# Side-chain changes in a minibinder against an aphid MADF domain

The target is a MADF domain-containing protein from Macrosiphum euphorbiae: MDLEMLIELVRERKCLYNMSEKNYSDHQLKENLWREIASTLKQPVENCKKSWTNLRDAFRRAAKKSVTKSGQKSKNIKKMEI

The starting design is a 93-residue minibinder: MEIDLKKVLDAALGMSPEQRAQMFRELVRGARTKDDKQEAFVLLLAFFAVLKRKLKRLAGSDTEEAKRKRKEYKQELSNLTGAFAAVEEELDQ

The site is largely helical. Target Ile7, Trp52, Leu55, Phe59 and Ala62 offer nonpolar surface, bordered by charged and polar residues such as Glu4, Glu8, Arg11, Lys14, Tyr17 and Asn18. The binder meets it mainly through helix 3, with helices 1 and 4 alongside. Nothing here is measured: the structures are computed, and each binding outcome is a model's assessment of the interface. Every step alters the binder and is compared with the parent sequence, the best design so far.

Step 1. With A46P and T81K, the predicted effect is strongly negative. In the parent sequence, binder Ala46 in helix 3 rests on target Ile7, while Thr81 in helix 4 lies against target Phe59, Ala62 and Ala63 and hydrogen-bonds to Ser66. The variant cannot be placed reliably on the target. Proline may disrupt the helix and lysine may suit the nonpolar patch poorly, but their effects cannot be separated.

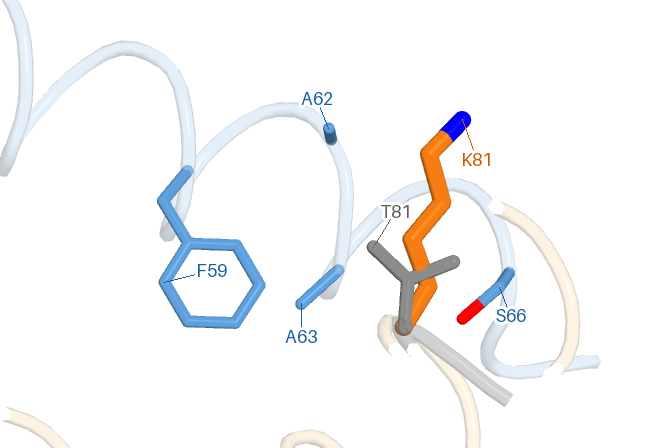
T81K is shown with target Phe59, Ala62, Ala63 and Ser66, the old side chain in gray, the new one in orange and target residues in blue. In every panel, a dashed line is a polar contact in that particular model; the discussion ignores those that don't recur across predictions.

Step 2. E2R and F84G together come out ahead in the prediction and enter the parent sequence. In the binder's N-terminal loop, Glu2 has no lasting contact, whereas Arg2 grazes target Glu8 and Glu12, acids that may favor the charge reversal. In helix 4, glycine gives up the packing of Phe84 on target Ala63, only brushing it and Phe59. Binder Glu39 also gains a salt bridge to target Arg11. Neither change can be credited alone.

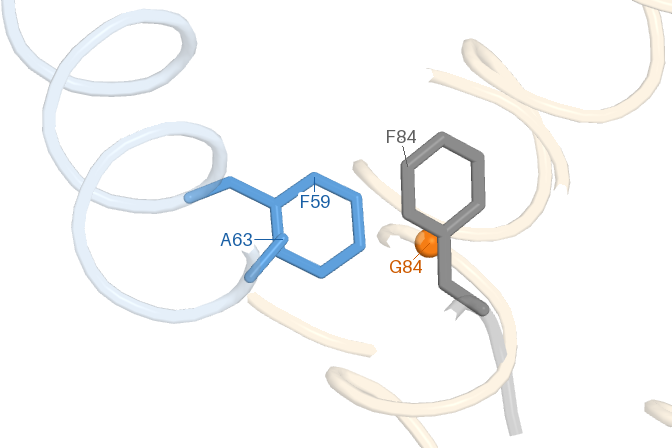
F84G is shown with target Phe59 and Ala63.

Step 3. The variant with F41Y and R53A is expected to be a weaker binder. Both positions lie in helix 3. Binder Phe41 covers target Arg56, Phe59 and Arg60; tyrosine keeps Phe59 and reaches target Met80 but leaves both arginines. Alanine removes the salt bridge from binder Arg53 to target Glu4. Either loss could account for the decline.

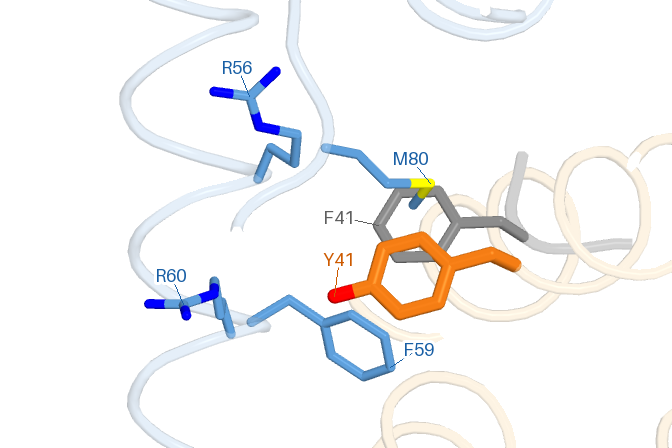
F41Y is shown with target Arg56, Phe59, Arg60 and Met80.

Step 4. L44A scores below the parent sequence. Alanine at this helix 3 position still touches target Phe59, but offers the ring less nonpolar surface than leucine. Nearby contacts also shift, and binder Glu39 loses its salt bridge to target Lys14. The longer side chain probably helps seat the helix.

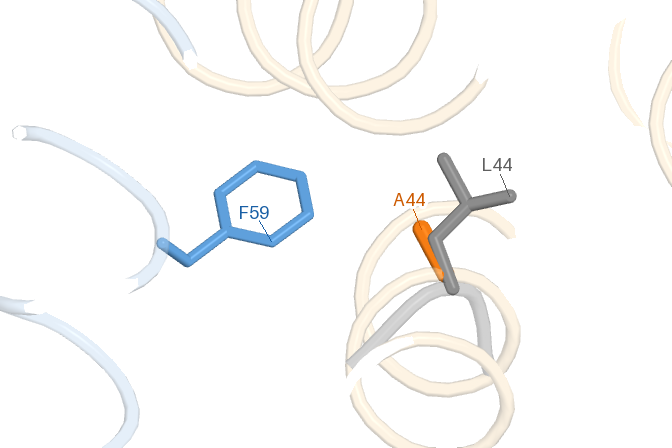
L44A is shown with target Phe59.

Step 5. R2K with V50N leaves predicted binding about the same. Binder Lys2 remains positive and peripheral, brushing target Arg11 instead of Glu8 and Glu12. In helix 3, Asn50 replaces valine's packing on target Glu4 with a hydrogen bond, plausibly an even trade. The parent sequence stands.

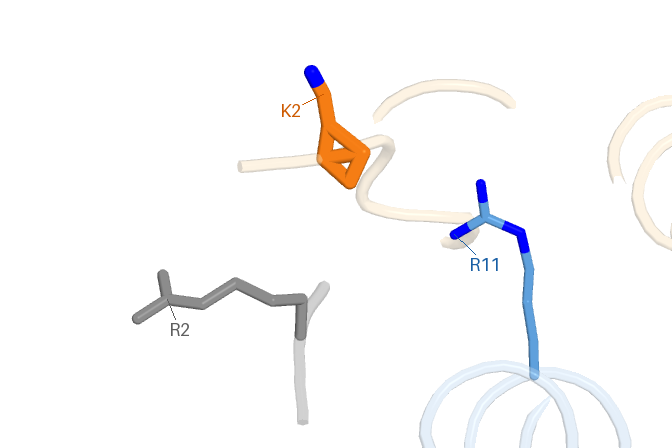
R2K is shown with target Arg11, the old binder superimposed on the new pose.

Step 6. For Q38R, the predicted effect is neutral, and the change is not kept. Binder Gln38 in helix 3 hydrogen-bonds to Asn18 and the backbone of Met19 in a target loop. Arginine maintains the Asn18 contacts and swaps the Met19 bond for one to Ser20, suggesting that either long hydrogen-bond donor can serve.

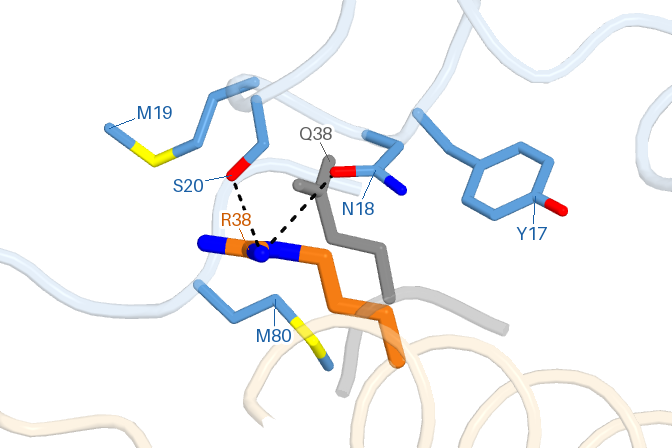
Q38R is shown with target Tyr17, Asn18, Met19, Ser20 and Met80.

Step 7. F41Q combined with R53Y comes out behind in the prediction. Neither new side chain holds a contact, so the binder forfeits both the ring against target Arg56, Phe59 and Arg60 and the salt bridge to target Glu4. Binder Leu80 also leaves target Phe59. As in step 3, the two positions change together, leaving their separate importance unresolved.

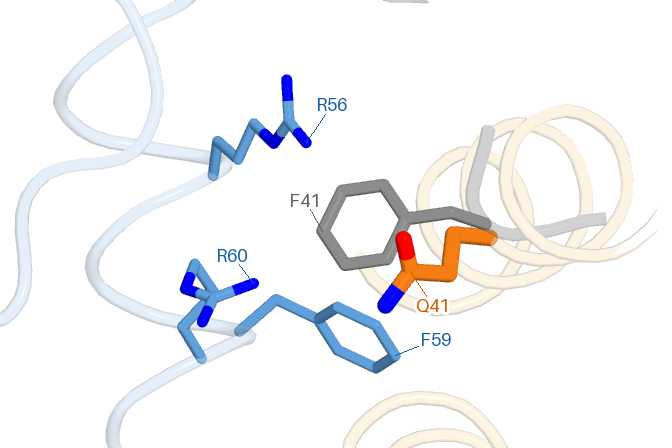
F41Q is shown with target Arg56, Phe59 and Arg60.

Step 8. L44V has a large negative predicted effect. Valine still meets target Phe59, but binder Leu80 loses that ring and binder Phe41 loses target Arg56. Valine is shorter than leucine and branches next to the backbone, which helices accommodate less readily. That may explain why it costs more than the smaller alanine.

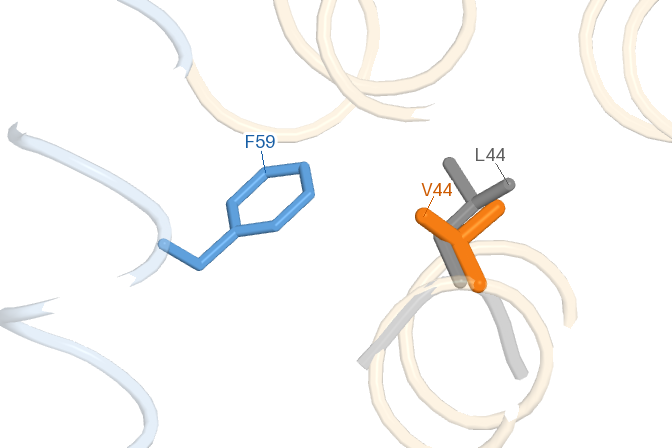
L44V is shown with target Phe59.

Step 9. The pair F48L and G82A scores far below the parent sequence. Binder Phe48 in helix 3 spans target Leu55, Ala58 and Phe59; leucine no longer reaches Ala58, and neighboring binder Ala49 moves from target Leu55 to Leu3. In helix 4, Ala82 loses glycine's faint contact with target Ser66. Poorer filling of the nonpolar surface is a likely cause, though F48L is not tested alone.

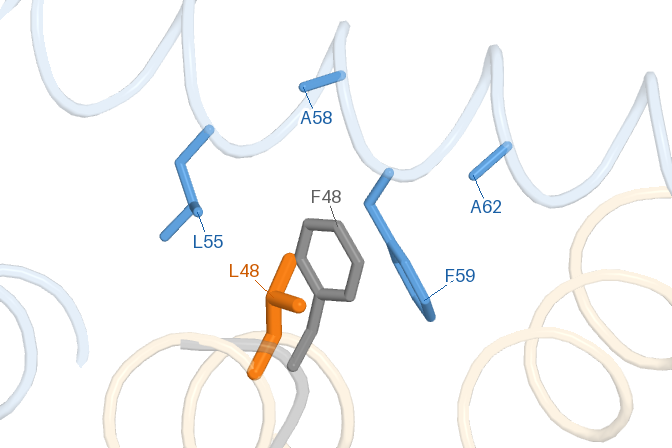
F48L is shown with target Leu55, Ala58, Phe59 and Ala62.

Step 10. With L5I and L44Y, the design is expected to be a much weaker binder. In helix 1, Ile5 keeps target Glu8 but exchanges Ile7 for Arg11. Binder Tyr44 stays on target Phe59, while binder Leu80 again loses it. Given the alanine and valine results, position 44 appears to need leucine's particular shape, although L5I may share responsibility here.

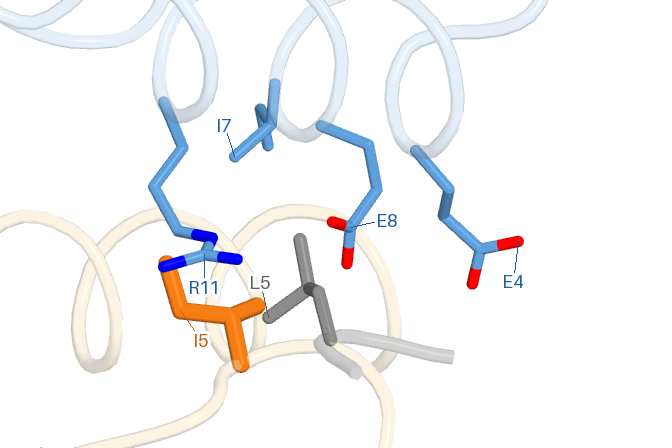
L5I is shown with target Glu4, Ile7, Glu8 and Arg11.

Step 11. For I3M with G82R, the predicted effect is positive, and both are carried forward. In the N-terminal loop, binder Ile3 only skims target Glu8, whereas Met3 hydrogen-bonds through its backbone to target Arg11. Binder Arg2 now lies against Arg11 and bonds to its backbone despite their like charges. Arg82, like the glycine it replaces, hardly meets target Ser66. The contacts suggest a better seated loop, without establishing which change produces it.

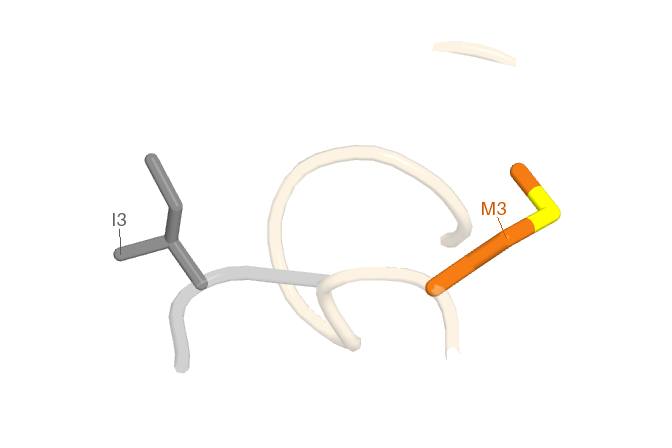
I3M is shown with the old binder superimposed on the new pose and no target residue near enough to draw.

Step 12. D36A and V42I, both in helix 3, score level with the parent sequence and are not retained. Position 36 has no persistent target contact in either form. Binder Ile42 preserves valine's packing on target Arg11 and Tyr17 and adds Trp52, so the extra carbon seems to fit without a clear benefit.

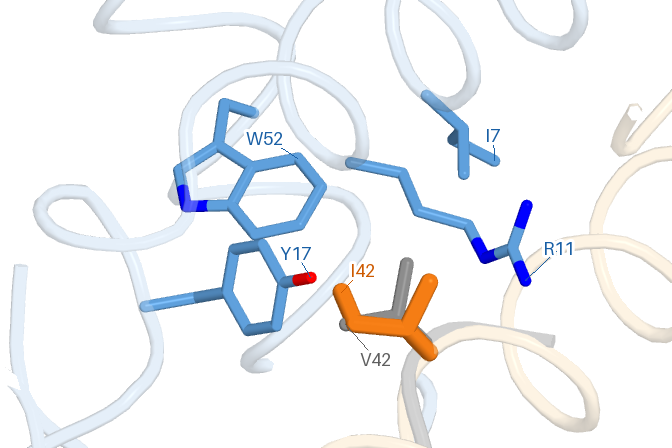
V42I is shown with target Ile7, Arg11, Tyr17 and Trp52.

Step 13. R2K together with T81S comes out behind in the prediction. Binder Arg2 now contacts target Arg11 and Lys14 and hydrogen-bonds to Tyr17 and the Arg11 backbone; lysine retains only an unfavorable proximity to Lys14. Binder Ser81, lacking threonine's methyl group, keeps target Ala62 but loses Phe59. Arginine's broad hydrogen-bonding head may matter more than in step 5, when the loop was less engaged, but serine could also contribute.

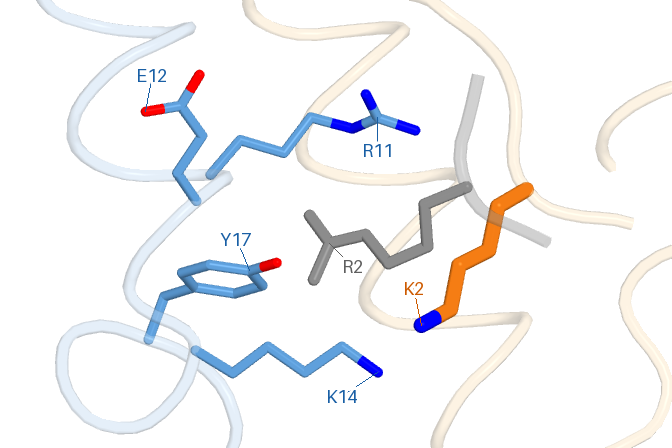
R2K is shown with target Arg11, Glu12, Lys14 and Tyr17.

Step 14. D4T scores above the parent sequence in predicted binding and is adopted. Binder Asp4, in the N-terminal loop, places a negative charge near target Glu8. Neutral threonine only lightly touches Glu8 and Arg11. Since this change is made alone and adds no firm contact, relief of charge repulsion is the most plausible explanation.

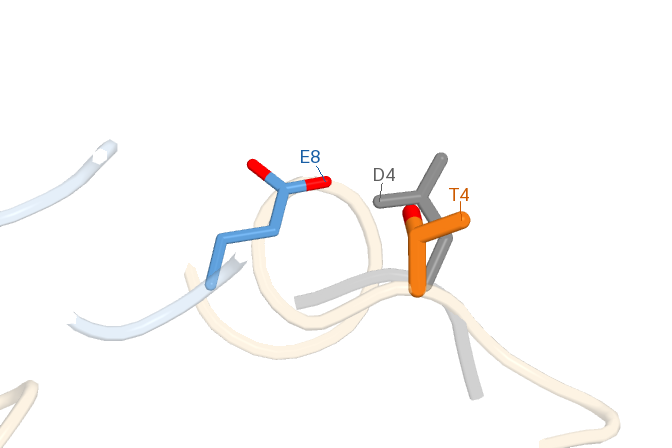
D4T is shown with target Glu8.

Step 15. V50L makes no appreciable difference to the prediction, so valine stays. Leucine rests against target Glu4 just as valine does, and its extra bulk finds no new partner. Together with the asparagine in step 5, this suggests a tolerant position.

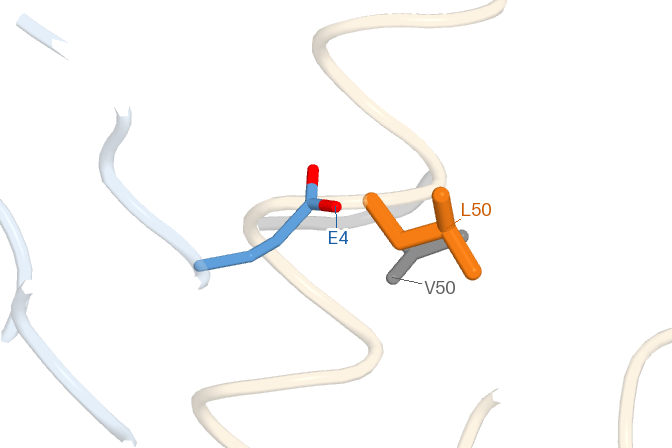
V50L is shown with target Glu4.

Step 16. E26D with T81S is expected to bind about as well as the parent sequence, which remains in place. Binder position 26 in helix 2 makes no regular target contact with either acid. Ser81 again loses target Phe59 but keeps Ala62 and a bond from its backbone to target Ser66. Threonine's methyl group appears dispensable in this setting.

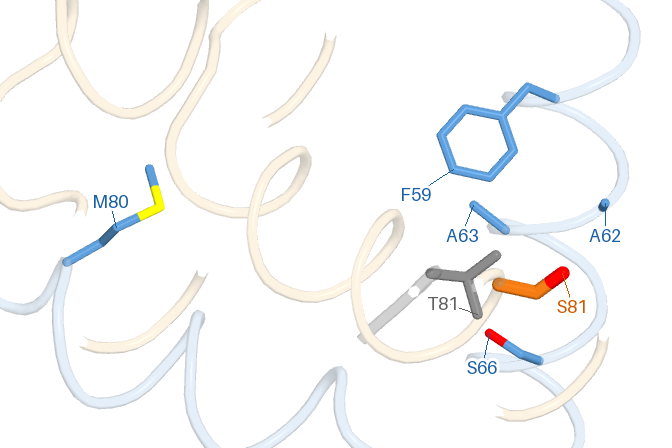
T81S is shown with target Phe59, Ala62, Ala63, Ser66 and Met80.

Step 17. The prediction is essentially unchanged by K74Y, which is not kept. Neither lysine nor tyrosine at this helix 4 position engages the target consistently, so the new ring presumably has nothing to contribute.

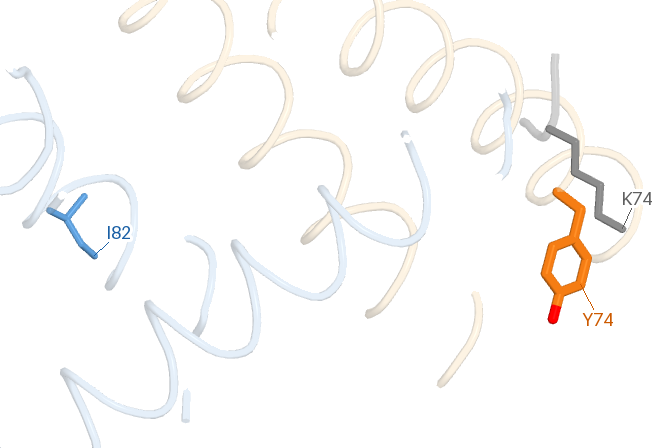
K74Y is shown with target Ile82.

Step 18. L27Y paired with T81S has a negative predicted effect. Binder position 27 in helix 2 has no stable target contact before or after. Ser81 keeps target Ala62 but loses Phe59 and, this time, the Ser66 bond; binder Leu43 also leaves target Arg11. Because serine is tolerated in step 16, tyrosine may be disturbing the binder's own packing, although the contacts do not settle this.

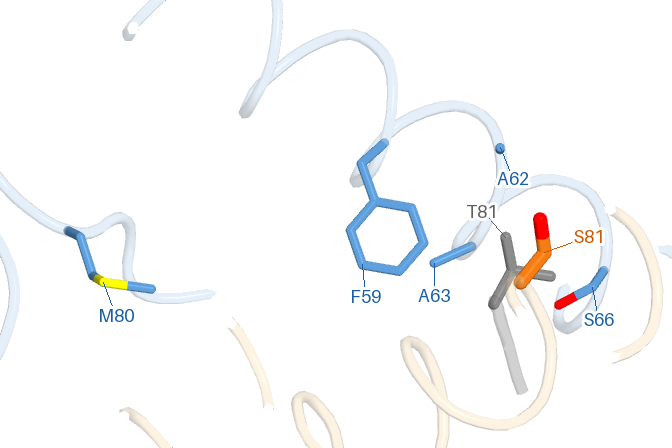
T81S is shown with target Phe59, Ala62, Ala63, Ser66 and Met80.

The best design is that of step 14, carrying E2R, I3M, D4T, G82R and F84G. It scores far above the starting design in predicted binding, with a confidently modelled interface: MRMTLKKVLDAALGMSPEQRAQMFRELVRGARTKDDKQEAFVLLLAFFAVLKRKLKRLAGSDTEEAKRKRKEYKQELSNLTRAGAAVEEELDQ

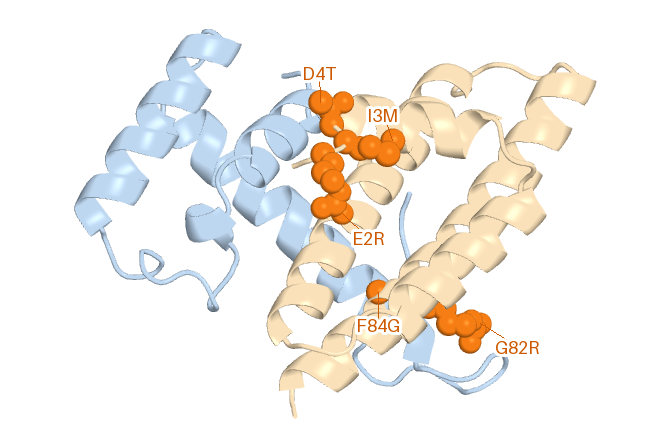
The final complex is shown with the target in pale blue, the binder in pale orange and side chains that differ from the start as orange spheres.

Against this target, the predictions favor a closely fitted nonpolar face around target Leu55 and Phe59, supplied by binder Phe41, Leu44, Leu45 and Phe48 and supported by Leu80 and Thr81. The evidence is clearest for leucine at 44; support for phenylalanine at 41 and 48 comes from paired changes. Beside this face, binder Gln38 donates hydrogen bonds to the target loop at Asn18, Asp35 and Glu39 pair with target Lys14, Arg53 with target Glu4, and Glu88 with target Arg60, though none of these salt bridges is tested alone.

At the binder's N-terminus, the predictions favor a neutral residue at 4 and, less certainly, arginine at 2 with methionine at 3. Positions 38, 42, 50 and 74 tolerate the replacements tried. They argue against an acid near target Glu8, reshaping Leu44 and, on evidence from paired changes, removing the rings at 41 and 48 or putting proline in helix 3.